# Fitting a nanobody to a helix and strand of CheD

A protein surface that mixes charged and nonpolar groups poses a double problem: a binder must cover the hydrocarbon while leaving the charges with water or hydrogen-bonding partners. Such a site occurs on the probable chemoreceptor glutamine deamidase CheD from Bacillota, where a helix bearing arginine, glutamate, valine and leucine lies beside a β-strand.

Target sequence: MNSVKSVIGIGEYALSDSRVNALKTYALASCVAVTAYSPAKRIGAMIHVALPKPGNLEDGFFRPGYYATTGIPIMIDKLVRECGCTKEELQIRIYGGAESISDKDIFHIGRRNVEAVLETLTNMHLRIVNADVGGRISRTIELDATTGMVEIHTQPMTI

Starting nanobody sequence: DVQLVESGGGLVQAGGSLGLSCAASGTISRFGPMGWYRQAPGKQREMVATSWSFSSTNYADSAKGRFTISRDNAKNTVYLQMNSLKPEDTAVYYCNYRAFRPGVGLEDYWGQGTQVTVSS

Co-folded model of the target and the binder:
Amino acid sequence: MNSVKSVIGIGEYALSDSRVNALKTYALASCVAVTAYSPAKRIGAMIHVALPKPGNLEDGFFRPGYYATTGIPIMIDKLVRECGCTKEELQIRIYGGAESISDKDIFHIGRRNVEAVLETLTNMHLRIVNADVGGRISRTIELDATTGMVEIHTQPMTI
Amino acid sequence: DVQLVESGGGLVQAGGSLGLSCAASGTISRFGPMGWYRQAPGKQREMVATSWSFSSTNYADSAKGRFTISRDNAKNTVYLQMNSLKPEDTAVYYCNYRAFRPGVGLEDYWGQGTQVTVSS
């Protein structure tokens, strides 16, 4: 069986298919990854969110995967409309949103990202089955679309 | 374990202003909205305003333009500035924190409530 892995970069999202059965993203600091998995269809999806919402409509149109408020709905819509999933069957997991190692972090990007992701998922009535967010750690995750398992490797953030 | 302590309630004449505060202590996840709800005699508890730490705020229609929610994340404290108060605003005001809980979503914690009475 050919096992093809897709690497999900910042502001990108992808779904698994007959060729791609693993989705991986690296070094989540302030960014948040969201995984969605359908056990019934054995289809997974992953997005690497960088920011809560677009600053203008044009940016959200051209780079929707960068933002929680645009990227997550588009990824879920593809699972529902194109793959025949139901929202109720989707297992949602979230990872990342680390705080800055600076004691004077006035932007709180990681925390803002986690809140935007949570608010977006809640408004869509999606059930979050697991979360590993916050702290001062870097996270790398891989979703195995054949099992729905998410492997996580963490490292402390250093100066 | 989250504890919420409200203050600032009292008696005020119609048209007046009142400021409420709520300090949260204990194990705060920092992920989830804080807000204010109220319950008038014989009525169900209703949302007044909610605030996520850095993103959206939401107001009940009855509060828009008169009430302002704000938040001091360093002190885990949420505030409600109430202006142009009306007798219909008379209620017990409750601080709420909705902690994120995997598998369930948001789970509510409540303060003891503070009475606001608006005389005509």

All structures and binding outcomes described here were computed, not measured. Residues are numbered sequentially along each chain, rather than by an antibody scheme.

In the starting model, the nanobody's CDR1 and CDR2 loops met the target helix from Arg111 to Glu119, while CDR3 reached target residues Ile128 to Ala131. Each trial altered the best design so far, called the reference. Mutations were always in the nanobody.

## Trial 1. Positions 31 and 52

The variant carried glycine in place of Phe31 and lysine in place of Trp52. Phe31 had rested against target Arg111, Val114, Leu118 and Val133, and Trp52 against Glu115, Leu118 and Glu119. Predicted affinity was lower. No reliable binding arrangement emerged; the loss of aromatic surface was a likely cause, though the mutations' effects could not be separated.

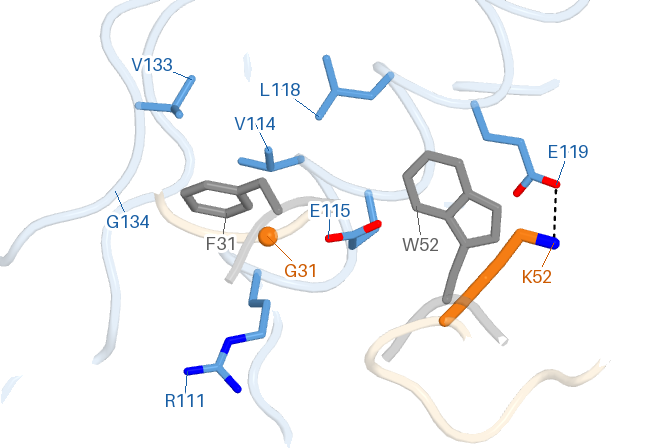
Glycine in place of Phe31 and lysine in place of Trp52, with old side chains gray, new ones orange, and target residues, including Val114, Leu118 and Glu119, blue. These views use one predicted model apiece and draw its polar contacts as dashes; only those that persist from model to model count as bonds in the text.

## Trial 2. Positions 31 and 54

Valine in place of Phe31 was paired with leucine in place of Phe54. Phe31 had covered the target patch around Val114, while Phe54 had touched target His108, Arg111 and Arg112 and made a backbone hydrogen bond to Glu115. The modelled interface deteriorated, and its geometry became uncertain. Both replacements were hydrophobic, suggesting that size or ring shape mattered at one position or both.

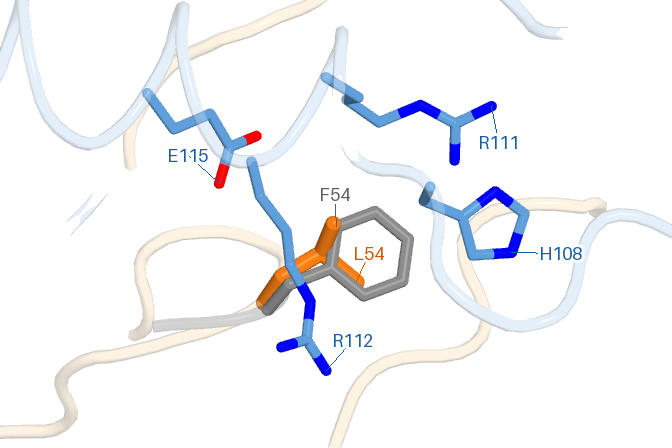
Leucine in place of Phe54, beside target His108, Arg111, Arg112 and Glu115.

## Trial 3. Positions 32 and 53

This trial put asparagine in place of Gly32, which had no steady target contact, and arginine in place of Ser53, which hydrogen-bonded to target Glu115 through backbone and side chain. The variant was expected to be a weaker binder. It could not be placed with confidence, perhaps because one or both larger residues crowded the helix.

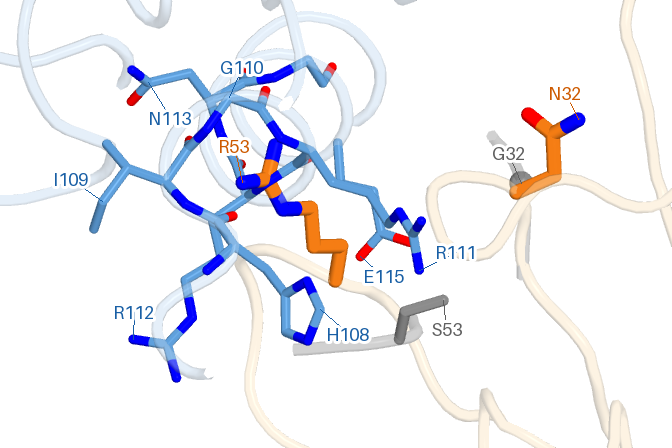
Asparagine in place of Gly32 and arginine in place of Ser53, overlaid on the reference pose near target Arg111 and Glu115.

## Trial 4. Position 107

Glutamine in place of Glu107 removed a charge from a CDR3 residue with no lasting target contact. The mutation was expected to reduce affinity. The complex was poorly defined, and direct contacts offered no explanation.

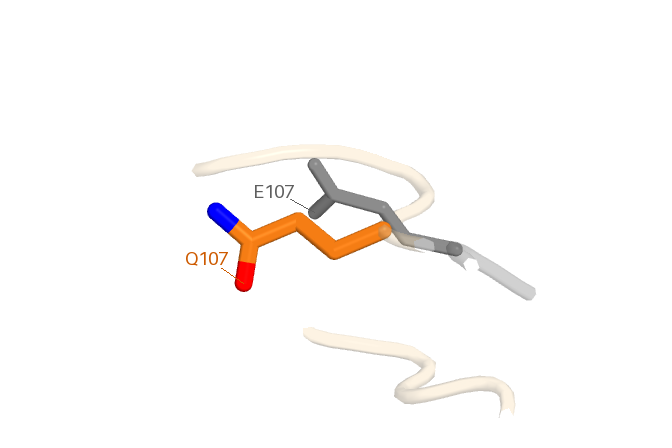
Glutamine in place of Glu107, overlaid on the reference pose, with no target residue near enough to draw.

## Trial 5. Position 56

Lysine in place of Ser56 changed a residue that hydrogen-bonded to target Glu119. Predicted affinity was lower, and no dependable pose was found. Although lysine can pair with glutamate, the short hydroxyl side chain probably suited the spacing better.

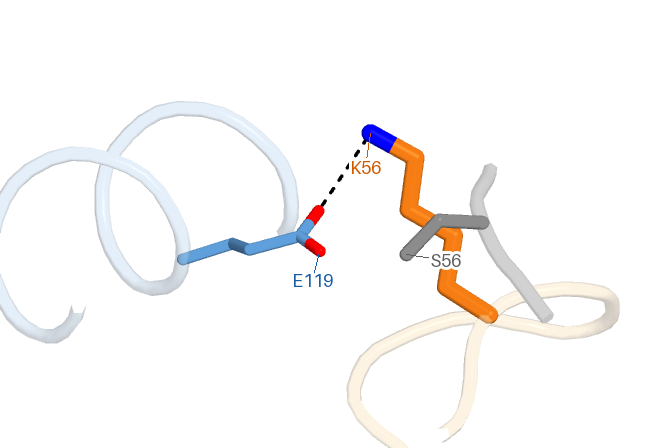
Lysine in place of Ser56, with target Glu119.

## Trial 6. Position 103

Proline was introduced in place of Gly103, whose backbone hydrogen-bonded to that of target Ile128. The modelled interface deteriorated, leaving the nanobody's position unclear. Proline lacks an amide hydrogen and restricts the main chain, either of which might have hindered backbone pairing.

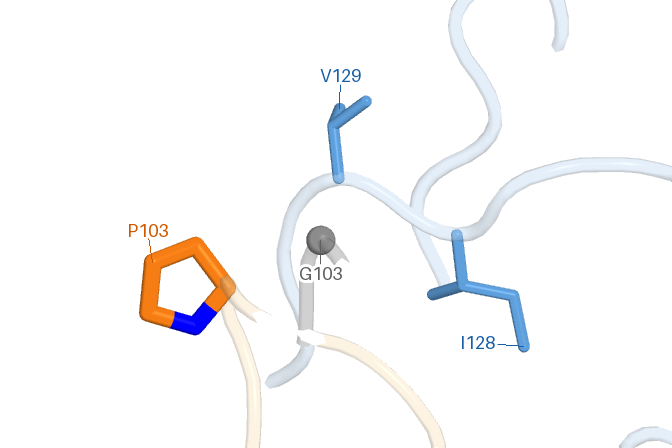
Proline in place of Gly103, with target Ile128 and Val129.

## Trial 7. Positions 100 and 104

CDR3 received leucine in place of Phe100 and serine in place of Val104. Phe100 had lain against target Leu118, Ile128 and Ala131, whereas Val104 had no regular partner. Predicted affinity was much higher, and this variant became the reference.

Leu100 kept the contacts with Leu118 and Ala131, and Ser104 grazed target Ile128 and Val129. The nanobody's Pro102 left target Asn130, and Gly103 lost its bond to Ile128. At the helix, Gly32 gained a backbone hydrogen bond to target Glu115, and Ser53 settled against the same glutamate. The altered CDR3 may have let the other loops sit better, but neither mutation could be credited alone.

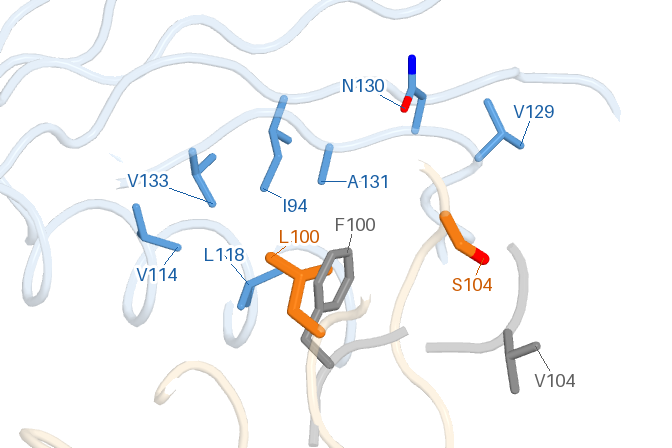
Leucine in place of Phe100 and serine in place of Val104, near target Leu118, Val129, Asn130 and Ala131.

## Trial 8. Position 32

Lysine in place of Gly32 added a long side chain where the backbone now bonded to target Glu115. The modelled interface deteriorated sharply, with no trustworthy pose. Together with the earlier asparagine variant, this suggested little room for a side chain, or a backbone shape that favored glycine.

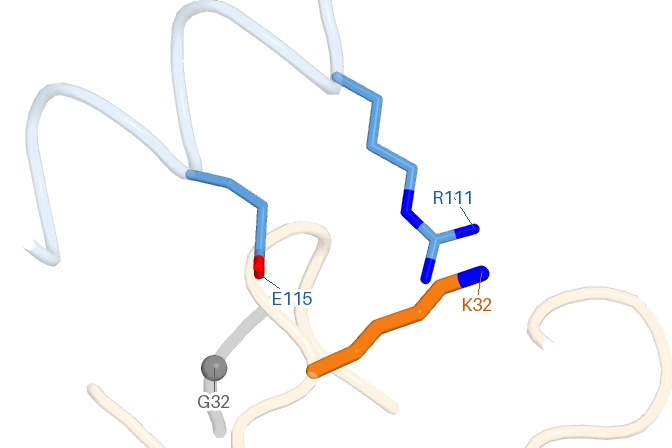
Lysine in place of Gly32, overlaid on the reference pose beside target Arg111 and Glu115.

## Trial 9. Position 102

Leucine was tried in place of Pro102, which only brushed target Ala131. The variant was expected to be a stronger binder and became the reference. Leu102 lightly touched target Ala131 and Val133. Extra nonpolar cover or a freer backbone may have helped, although such faint contacts explained little.

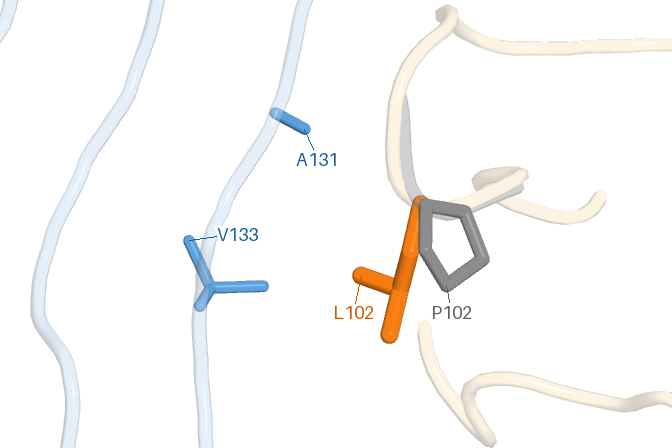
Leucine in place of Pro102, with target Ala131 and Val133.

## Trial 10. Position 55

Glycine in place of Ser55 trimmed a CDR2 residue that had no persistent target contact. The modelled interface improved, and the mutation was carried forward. Gly55 likewise stayed clear of the target, so the benefit was presumably indirect, perhaps an easier turn between the nanobody's Phe54 and Ser56.

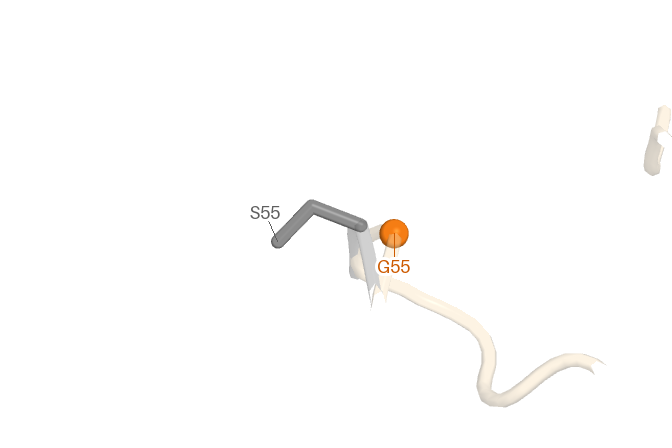
Glycine in place of Ser55, with no target residue close enough to show.

## Trial 11. Position 102

Tyrosine in place of Leu102 enlarged the residue that skimmed target Ala131 and Val133. Predicted affinity was lower, so leucine stayed. Tyr102 lay against target Asp132; elsewhere, the nanobody's Arg30 gained a salt bridge to target Glu99 and contact with Arg111, and Trp52 met target Glu115. These gains did not explain the result, although the ring may have fitted the nonpolar patch less well than leucine.

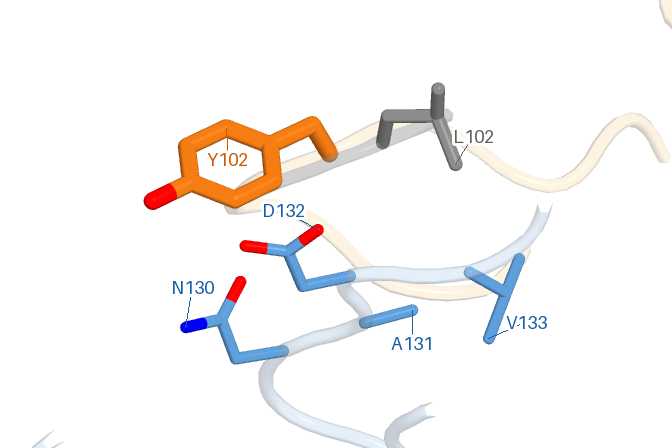
Tyrosine in place of Leu102, along target Asn130, Ala131, Asp132 and Val133.

## Trial 12. Position 106

Methionine was put in place of Leu106, which by now rested on target Leu118. Predicted affinity was essentially unchanged, and the reference was kept. Met106 made the same contact, as might be expected of a similarly sized nonpolar side chain.

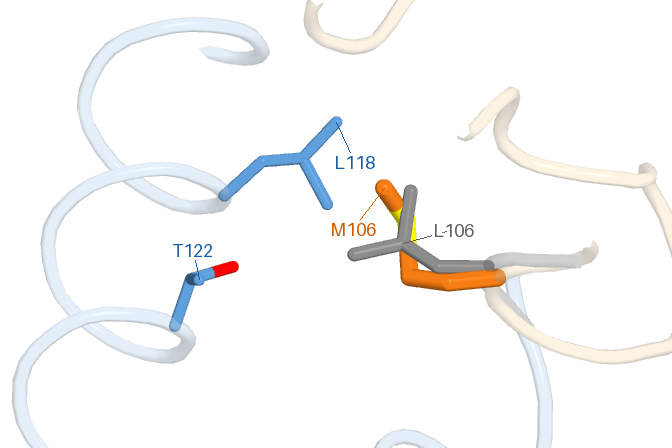
Methionine in place of Leu106, with target Leu118 and Thr122.

## Trial 13. Position 31

Aspartate in place of Phe31 changed the residue lying against target Arg111, Val114 and Val133. The variant was expected to be a far weaker binder, and its placement was unresolved. Any attraction to Arg111 was probably outweighed by losing the ring and bringing a charge close to the valines.

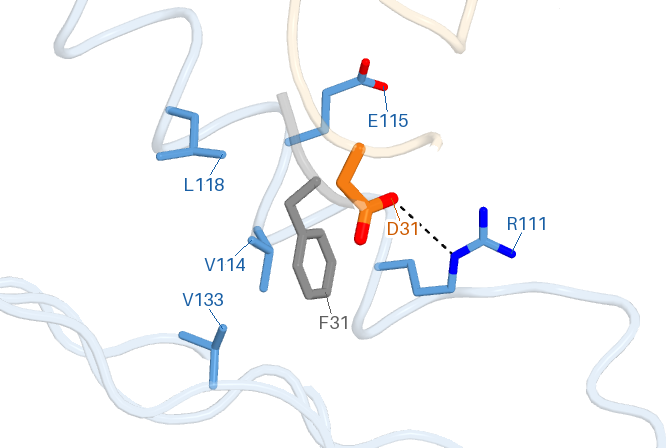
Aspartate in place of Phe31, near target Arg111, Val114, Leu118 and Val133.

## Trial 14. Position 30

Serine was tested in place of Arg30, which made a backbone hydrogen bond to target Arg111. The modelled interface was about as good as before, and arginine was retained. Ser30 preserved the bond, suggesting that the main chain mattered more here than the side chain.

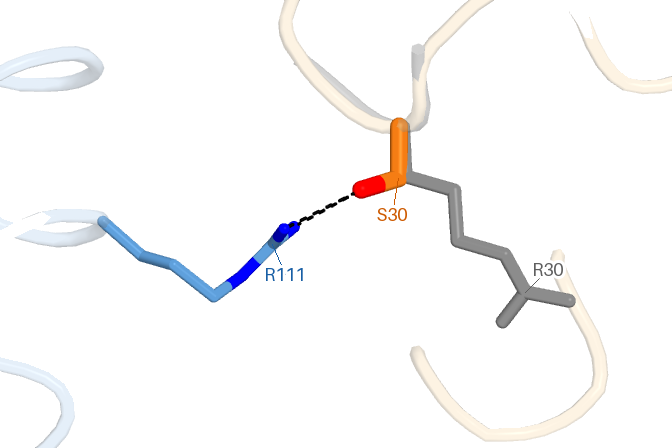
Serine in place of Arg30, with target Arg111.

## Trial 15. Position 54

Glutamine in place of Phe54 substituted an amide for the ring that covered target Arg111, Arg112 and Glu115. The mutation was expected to reduce affinity greatly. Gln54 still reached Arg112 and Glu115 but not Arg111, which also lost its bond to the nanobody's Arg30. A flat ring can lie along arginine side chains, support that the flexible glutamine apparently could not supply.

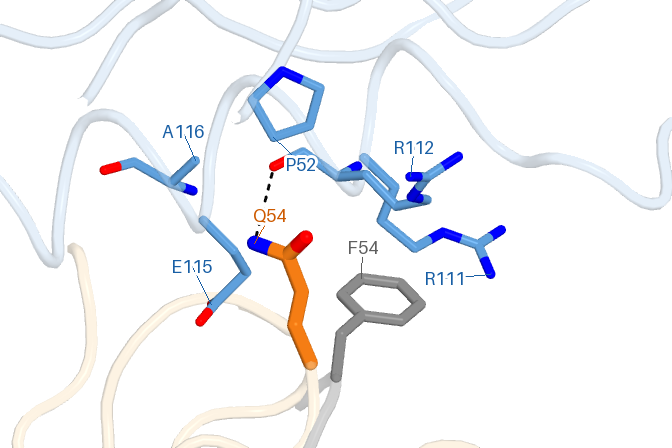
Glutamine in place of Phe54, near target Arg111, Arg112 and Glu115.

## Trial 16. Position 31

Leucine in place of Phe31 offered an aliphatic side chain where the ring had touched target Arg111, Val114 and Val133. Predicted affinity was lower. Leu31 retained only Val114. Target Glu115 gained contact with the nanobody's Trp52 and a backbone hydrogen bond with Phe54, but lost its packing against Ser53. Leucine cost less than aspartate had, implying that nonpolar character helped but that spanning the patch took a larger side chain.

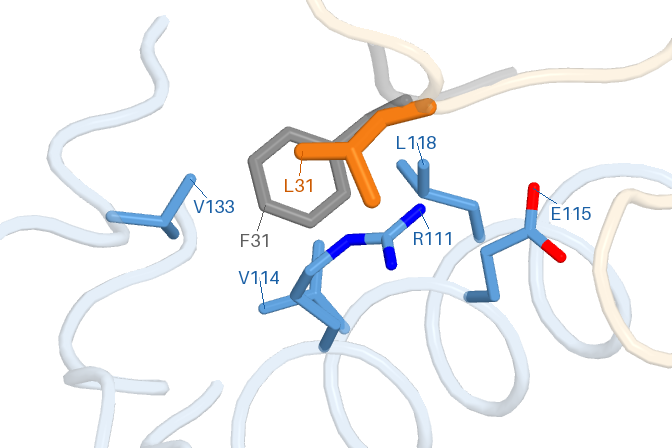
Leucine in place of Phe31, near target Arg111, Val114 and Val133.

## Trial 17. Positions 52 and 53

Asparagine in place of Trp52 was combined with tyrosine in place of Ser53. Trp52 had covered target Leu118, Glu119 and Thr122, and Ser53 had hydrogen-bonded to Glu115. The modelled interface deteriorated severely, and no convincing complex formed. Loss of the broad indole, crowding at Glu115, or both could have been responsible.

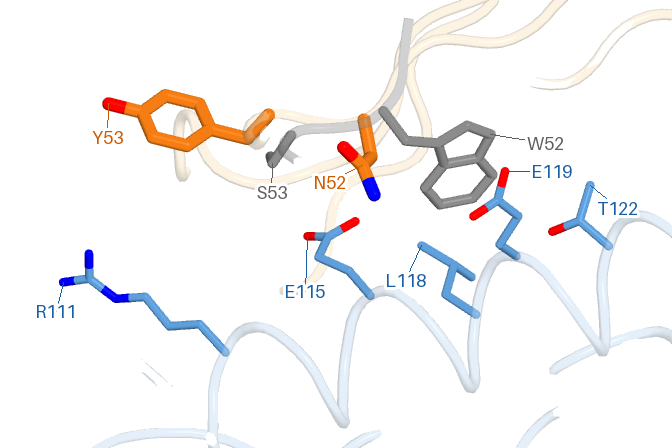
Asparagine in place of Trp52 and tyrosine in place of Ser53, near target Glu115, Leu118, Glu119 and Thr122.

## Trial 18. Position 106

Asparagine in place of Leu106 made this partner of target Leu118 polar. Predicted affinity was much lower, and the binding geometry was uncertain. Since methionine had been tolerated, the position appeared to need nonpolar bulk more than leucine's exact shape.

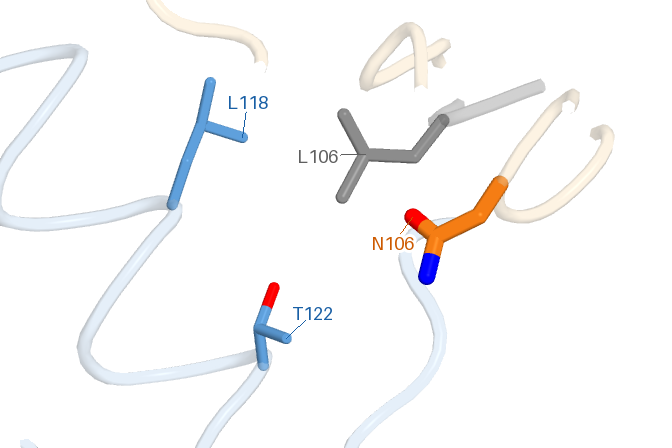
Asparagine in place of Leu106, overlaid on the reference pose beside target Leu118 and Thr122.

## The resulting design

The best design was the reference established in trial 10, which had a confidently modelled interface and was expected to be a much stronger binder than the starting nanobody. It carried glycine in place of Ser55, leucine in place of both Phe100 and Pro102, and serine in place of Val104.

Final sequence: DVQLVESGGGLVQAGGSLGLSCAASGTISRFGPMGWYRQAPGKQREMVATSWSFGSTNYADSAKGRFTISRDNAKNTVYLQMNSLKPEDTAVYYCNYRALRLGSGLEDYWGQGTQVTVSS

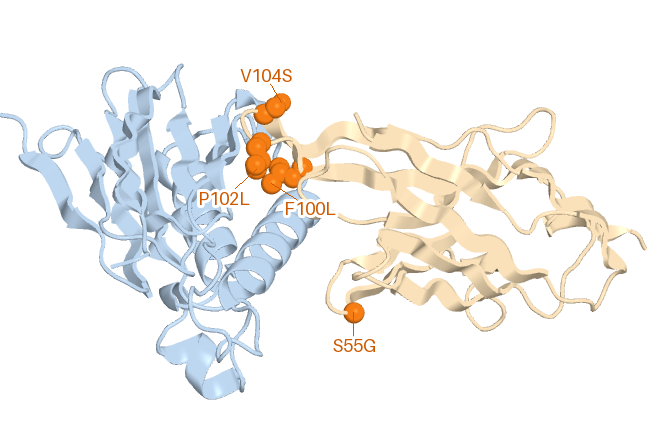
The whole final complex, with the target pale blue, the nanobody pale orange, and side chains that differ from the start as orange spheres.

## What this site asked of a binder

The predictions favored aromatic rings along the target helix: Phe31 over Arg111, Val114 and the neighboring strand's Val133, and Phe54 over Arg111, Arg112 and Glu115. Trp52 covered target Leu118, Glu119 and Thr122. Small residues suited the target glutamates, with Gly32 and Ser53 bonding to Glu115 and Ser56 to Glu119. The evidence for Trp52 and Ser53 was less direct, since neither was changed alone.

In CDR3, the models favored medium-sized nonpolar side chains: Leu100, introduced together with Ser104, against target Leu118 and Ala131; leucine at 102; and leucine or methionine at 106. In the final model, the backbone of Gly103 paired with target Ala131, and that of Ser104 with Asn130 and Ala131. Away from direct contact, glycine was preferred at 55 and glutamate at 107.

The predictions argued against shrinking the aromatic residues, putting polar side chains at 31, 54 or 106, and placing tyrosine at 102 or proline at 103. They also disfavored long, positively charged side chains near the target glutamates, where a close hydrogen-bonding fit appeared to count for more than opposite charge.